Q: A lone phenylalanine sits among the arginines and glutamines of this site. It belongs to an Rrf2 family transcriptional regulator from Planctomycetota.

The target sequence is: MQLPIKAHYASLAMLALARQHQSGQLLTARTIAQEHEIPIQFLGQILQQLRTAGLIVSSRGSSGGFRLGRNPDSITMASVVEAVCSGSCNDYASSGETNDPDHNIVSDVWRELSELQSQFLEKLTLGELLRRAMPVTSGMFYI

The starting 80-residue minibinder is: SSYDEKEEKLGEFDDALTDEQYDQAEDLFLEALWKAAKKYIEKLSDDEIFEKAMELFVETFGEIQKDNPEIQALLKKLLN

Predicted starting complex, target first:
């Protein structure tokens, strides 16, 4: 199952903010675009959608920008995908009404795969993703 | 770059807003960024696109706040 590229870029933005969570440093939209290879054509909408979902907050001022709205261990990757996926991460097994048994059998396979993907994303937190991105010597001792 | 200076001015502008004005302004700026990027991607650098987003933001927020002379003055400072 392939997630839309927008979900990938939203996850990169969230990871960038997670790295600054403990320091409290805010990142501007411009910094996120320049330093994390997030294409600017996606960025405005991604940040707006993440903000609407409460996953990030903006703070005003000359040192202003964005930060996580919640602790990274309380942010599931499923919630990040849902915030920016306006139906494009749809149920691939969702179909119109049908009486064909073979259609239902095949649709059930795609539904099962979609459920496994959702379960995986619901168990994966942004905090765990951050720990995967950190230097190996620190992370290997804390499972 | 010239956007570094404008980004600092944007922070000063934001500080002068009420909480409600700031929430509206932030949404409008992010929308302006998406629109400017859609129009100018592959034609302008990222910084130039942020500059276009600023111009579009000033236009849209300025129209919403057209009867607020304090905001109009702040918007003029933002572009200078």
């Amino acid at each position: 199952m392939q997630l839309p590229i927008k979900a990938h870029y939203a996850s990169l933005a969230m990871l960038a903010l997670a790295r600054q969570h403990q320091s409290g440093q805010l990142l501007t939209a411009r910094t996120i675009a320049q330093e994390h290879e997030i294409p600017i054509q996606f960025l405005g909408q991604i940040l707006q959608q993440l903000r609407t979902a409460g996953l990030i907050v903006s703070s005003r001022g000359s040192s202003g920008g964005f930060r996580l709205g919640r602790n990274p261990d309380s942010i599931t990757m499923a919630s990040v995908v849902e915030a920016v996926c306006s139906g494009s991460c749809n149920d691939y097994a969702s179909s119109g009404e049908t009486n064909d048994p073979d259609h239902n059998i095949v649709s059930d396979v795609w539904r099962e795969l979609s459920e496994l993907q959702s379960q995986f994303l619901e168990k994966l937190t942004l905090g765990e993703l951050l720990r995967r991105a950190m230097p190996v010597t620190s992370g290997m001792f804390y499972i | 770059s010239s956007y570094d200076e404008k980004e600092e001015k944007l922070g000063e502008f934001d500080d002068a807003l009420t909480d409600e004005q700031y929430d509206q302004a932030e949404d409008l700026f992010l929308e302006a960024l998406w629109k400017a990027a859609k129009k100018y991607i592959e034609k302008l650098s990222d910084d130039e696109i942020f500059e276009k987003a600023m111009e579009l933001f000033v236009e849209t927020f300025g129209e919403i706040q057209k009867d607020n002379p304090e905001i109009q003055a702040l918007l003029k400072k933002l572009l200078n």

How are its mutations judged?

A: Each trial is compared with the baseline, the best design so far. Structures and binding outcomes alike are computed, not measured.

Q: Do p.Asp46Trp and p.Phe50Asp raise binding?

A: They don't; predicted binding falls sharply. Both original residues rest against target Ile40, and Phe50 also meets target Ala29 and Arg30. The variant has no reliable placement, perhaps because a charge replaces a well-packed ring, though the bulky tryptophan may contribute.

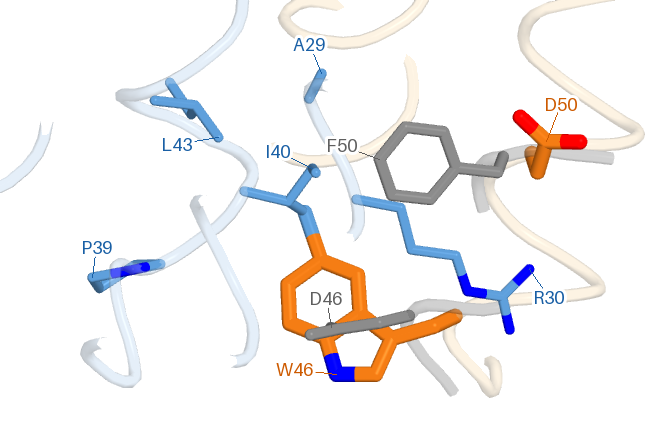
Binder mutations p.Phe50Asp and p.Asp46Trp appear near target Ala29, Arg30 and Ile40, with old side chains gray, new ones orange and target residues blue. These views use one predicted model apiece and draw its polar contacts as dashes; some don't hold up in repeat predictions, and the text doesn't count them.

Q: Do p.Asp15Gln and p.Asp23Gln disrupt association with the target?

A: Yes, modelled association is severely disrupted. Binder Asp15 only grazes the target's Arg60 to Ser62 loop, while Asp23 forms a salt bridge with target Arg51. Neutral glutamine cannot keep that charge pairing, which may explain why no convincing complex emerges.

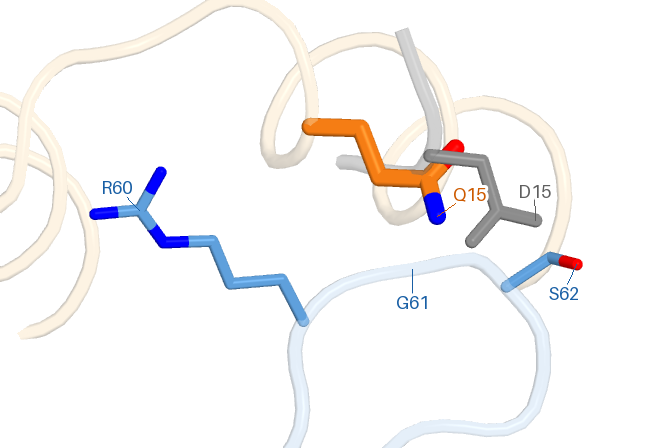
Binder mutation p.Asp15Gln is shown beside target Arg60, Gly61 and Ser62.

Q: Suppose p.Glu26Lys and p.Phe50Asp were introduced. What would happen to binding?

A: It would probably weaken greatly. Binder Glu26 lies against target Arg51 and Ser58, so lysine could repel the arginine, while the Phe50 ring is again lost. The new contacts are unresolved.

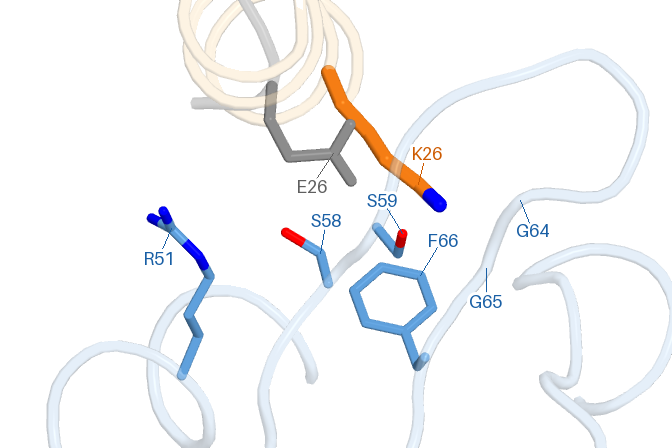
Target Arg51, Ser58 and Phe66 accompany binder mutation p.Glu26Lys.

Q: Say whether p.Asp15Thr with p.Ala37Tyr raises binding.

A: It doesn't; computed binding drops steeply, leaving no dependable arrangement. Binder Ala37 fits against target Ile40 and Gln41, where tyrosine may be too large. The change at the lightly engaged Asp15 could also matter.

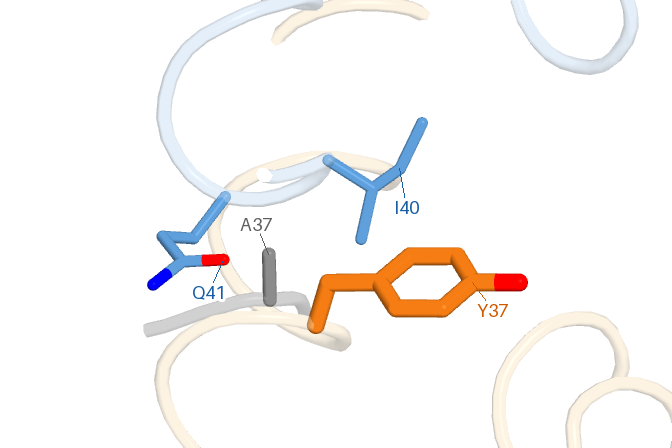
Binder mutation p.Ala37Tyr is drawn with target Ile40 and Gln41.

Q: Do p.Glu7Asp, p.Asp23Glu and p.Phe50Asn disrupt association?

A: Yes, heavily, and the predicted docking becomes uncertain. Binder Glu7 hydrogen-bonds to target Thr28 and pairs with target Arg30, as Asp23 does with target Arg51. Both swaps preserve charge but alter reach, and asparagine probably cannot replace the broad nonpolar face of Phe50.

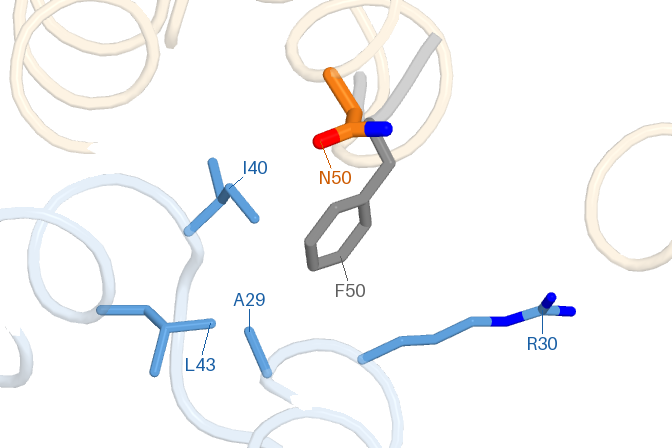
Binder mutation p.Phe50Asn appears beside target Ala29, Arg30, Ile40 and Leu43.

Q: What would happen with p.Gly11Leu and p.Leu30Asp?

A: Binding would probably be far weaker, with no trustworthy bound structure. Binder Leu30 nestles against target Leu47, Gln48 and Phe66, where burying a charge should be costly. Binder Gly11 skims target Gly61 and Ser62, so leucine might crowd that loop.

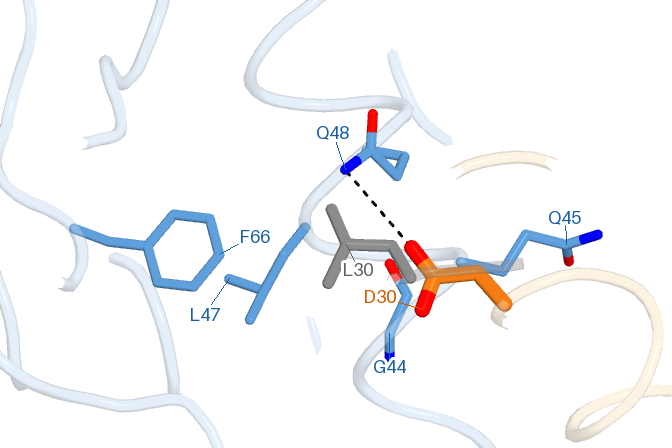
Target Leu47, Gln48 and Phe66 are shown around binder mutation p.Leu30Asp.

Q: Do p.Glu26Leu and p.Ile41Val raise binding?

A: They do in the prediction, and both enter the baseline. Where Glu26 meets target Arg51 and Ser58, Leu26 meets Arg51 and Phe66, plausibly giving that ring a nonpolar partner. Ile41 leans on target Gln41, whereas the shorter Val41 only brushes it and target Ile40. Binder Leu33 also gains contact with target Leu43. Neither mutation can be credited alone.

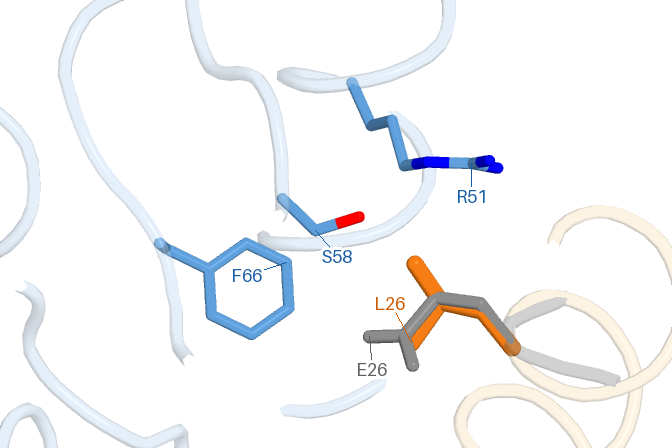
Binder mutation p.Glu26Leu is shown with target Arg51, Ser58 and Phe66.

Q: Do p.Glu7Met, p.Asp19Asn and p.Phe50Val disrupt association?

A: Yes, predicted association suffers greatly. Met7 loses the bonds to target Thr28 and Arg30, and Asn19 trades a salt bridge with target Arg60 for a hydrogen bond. Val50 hardly reaches target Ile40. Binder leucines also lose their packing against target Phe66 and Leu43. New contacts, from binder Asp14 to the target's Gly61 backbone and from Val41 to target Gln41, apparently cannot compensate.

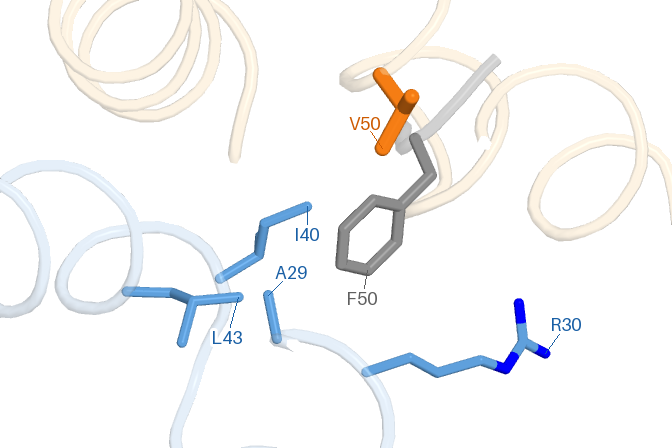
Target Ala29, Arg30, Ile40 and Leu43 accompany binder mutation p.Phe50Val.

Q: Suppose the binder carried p.Tyr22Phe, p.Asp46Asn and p.Asp47Phe. How would it bind?

A: Probably far more weakly. Phe22 lies against target Ser58 and Arg60 but lacks tyrosine's hydrogen bond to the serine, and Phe47 forfeits the salt bridge to target Arg30. Asn46 still touches target Ile40, and binder Glu7 gains packing with target Thr28, so the lost polar bonds seem the likelier cause.

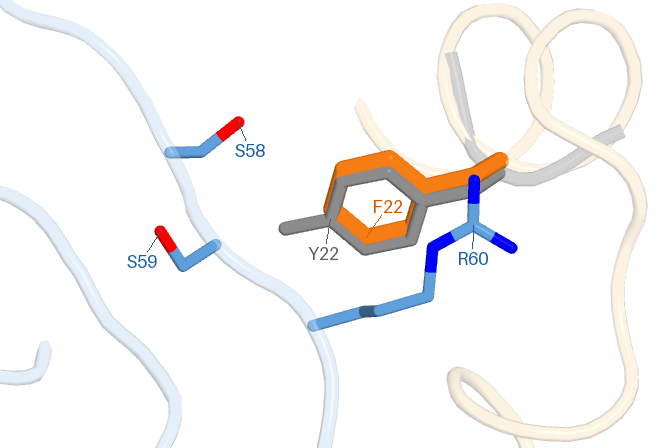
Binder mutation p.Tyr22Phe appears with target Ser58, Ser59 and Arg60.

Q: Say whether p.Leu26Glu, p.Glu31Gln and p.Asn68Asp raise binding.

A: They don't; expected binding is much lower, with no settled placement. Removing Leu26 from target Arg51 and Phe66 may hurt, while binder Glu31 and Asn68 have no lasting target contacts. Yet the starting design docks with Glu26, so contacts don't fully explain the drop.

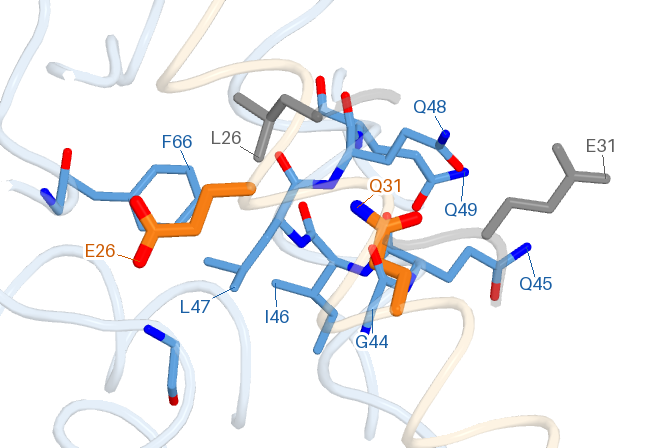
Binder mutations p.Leu26Glu and p.Glu31Gln are overlaid on the baseline pose near target Leu47, Gln48 and Phe66.

Q: Do p.Thr18Trp and p.Leu26Asn disrupt association?

A: Yes, drastically, with no credible complex predicted. Binder Thr18 makes a backbone hydrogen bond with target Arg60, and tryptophan might distort the binder's loop there. Polar asparagine probably suits target Phe66 less well than leucine does.

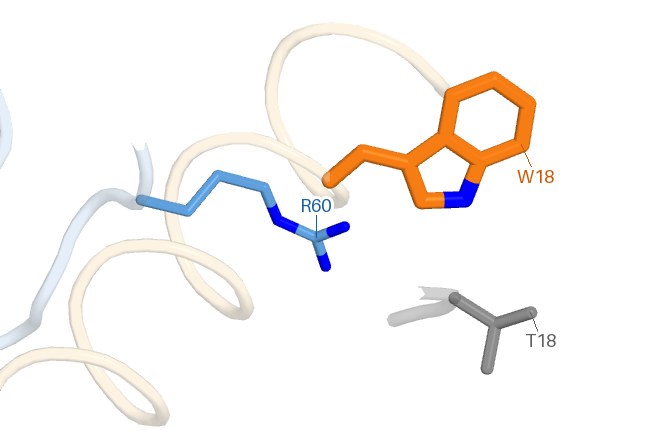
Binder mutation p.Thr18Trp is superimposed on the baseline pose beside target Arg60.

Q: What would p.Asp14Leu and p.Val41Ile do to binding?

A: It would likely weaken sharply, leaving the binder's position unclear. Asp14 lies against target Arg60, whose charge may favor a nearby acid. Ile41 restores a starting residue beside target Gln41, so Leu14 is the more plausible cause, though it isn't isolated.

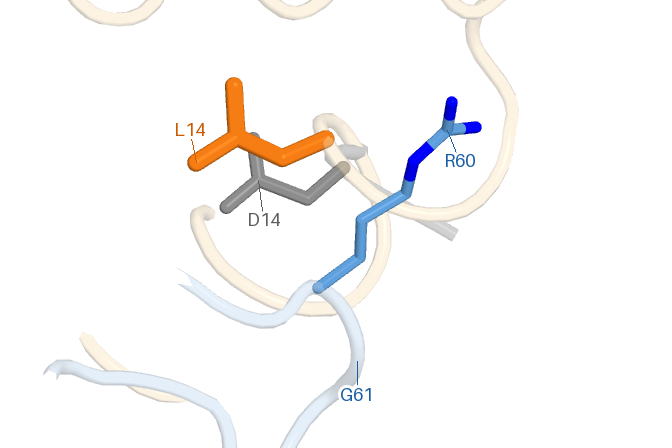
Target Arg60 and Gly61 are drawn beside binder mutation p.Asp14Leu.

Q: Do p.Asp27Thr, p.Leu33Met and p.Ala37Leu raise binding?

A: No, modelled binding is far lower, and the new contacts are uncertain. Binder Asp27 has a backbone hydrogen bond with target Gln48 and a salt bridge to target Arg51, a pairing threonine cannot make. Leu33 and Ala37 sit against the target helix around Ile40, where longer side chains may not fit.

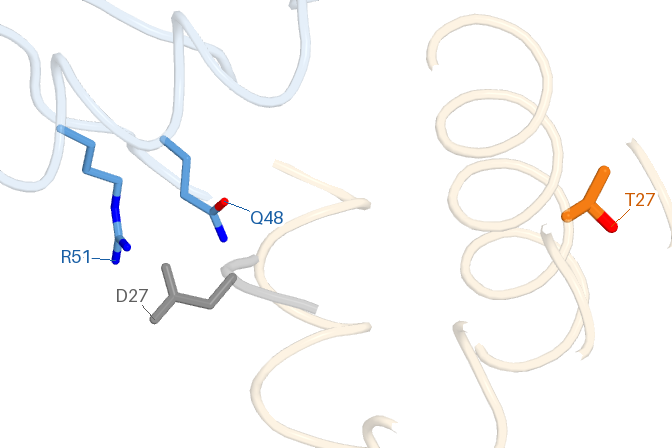
Binder mutation p.Asp27Thr is laid onto the baseline pose near target Gln48 and Arg51.

Q: Do p.Leu30Gln, p.Asp47Glu and p.Phe50Trp disrupt association?

A: Yes, computed association is badly disrupted, with no reliable docking. Gln30 would bring polarity to target Leu47 and Phe66, Glu47 lengthens an acid paired with target Arg30, and Trp50 might overfill the space beside target Ile40. Any could contribute.

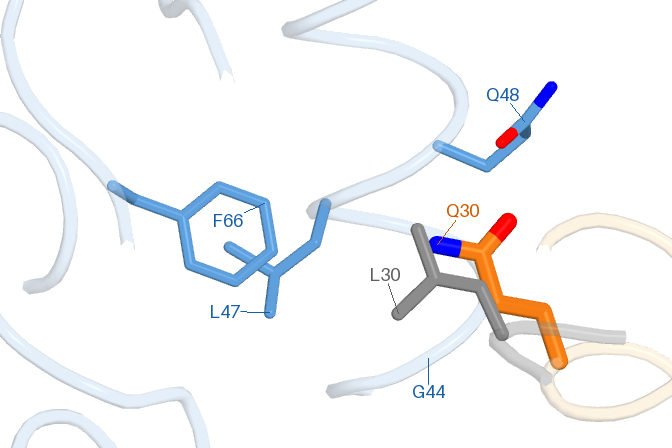
Binder mutation p.Leu30Gln appears with target Gly44, Leu47, Gln48 and Phe66.

Q: Suppose p.Trp34Asp, p.Lys38Gln and p.Phe57Gln were introduced. What would happen to binding?

A: It would likely improve, and all three join the baseline. Binder Trp34 rests on target Gly44, whereas Asp34 only grazes target Gln41 and Gln45. Binder positions 38 and 57 make no persistent target contact before or after. Elsewhere, Phe50 gains packing with target Leu43, and Asp14 loses its packing with target Arg60. These contacts don't clearly explain the gain.

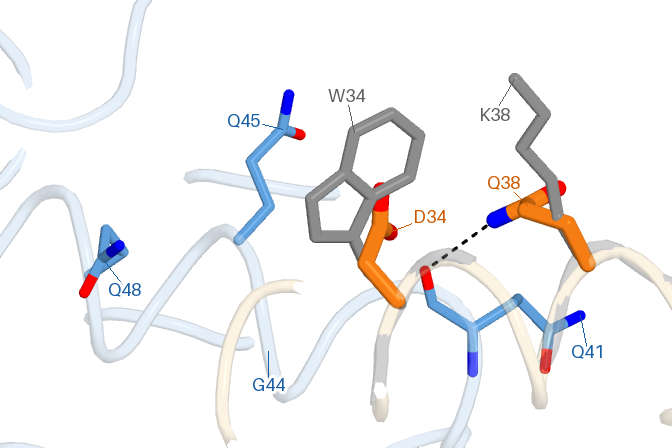
Binder mutations p.Trp34Asp and p.Lys38Gln are shown with target Gln41, Gly44, Gln45 and Gln48.

Q: Say whether p.Asp23Leu, p.Leu26Phe and p.Asp47Leu raise binding.

A: They don't; predicted binding plunges, and no convincing complex remains. The leucines remove acids paired with target Arg51 and Arg30, which could be reason enough, so the fit of Phe26 against target Phe66 stays an open question.

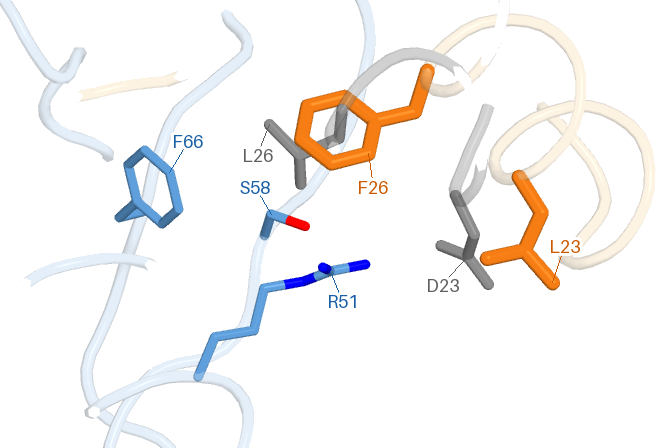
Binder mutations p.Leu26Phe and p.Asp23Leu are overlaid on the baseline pose beside target Arg51, Ser58 and Phe66.

Q: Which design is best overall?

A: The one carrying p.Glu26Leu, p.Trp34Asp, p.Lys38Gln, p.Ile41Val and p.Phe57Gln. It is predicted to bind far better than the start, with a confidently modelled interface.

Its sequence is: SSYDEKEEKLGEFDDALTDEQYDQALDLFLEALDKAAQKYVEKLSDDEIFEKAMELQVETFGEIQKDNPEIQALLKKLLN

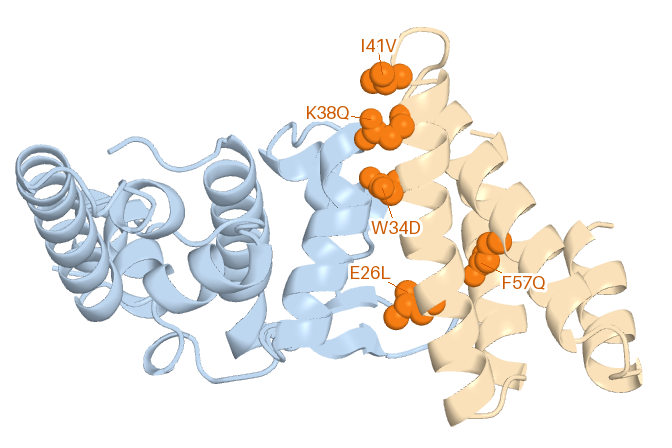
The whole final complex shows the target in pale blue and the binder in pale orange, with side chains that differ from the start as orange spheres.

Q: What does this target want from a binder?

A: The predictions favor a nonpolar center. Binder Leu26 and Leu30 cover target Phe66, Leu33 and Phe50 cover target Ile40 and Leu43, and Ile49 and the small Ala37 also meet target Ile40.

Around that center they favor acids facing the target's arginines: binder Asp4, Glu7 and Asp47 for Arg30, Asp23 and Asp27 for Arg51, and Asp19 for Arg60. Binder Tyr3 lies against target Arg30, while Tyr22 and backbone hydrogen bonds involving Leu17 and Thr18 hold target Arg60. A large ring at binder position 34 appears dispensable.

Because the mutations come in groups, individual lessons are inferences. Still, the predictions argue against neutralizing the paired acids, putting polar side chains at binder positions 26 or 30, enlarging Ala37 or replacing Phe50.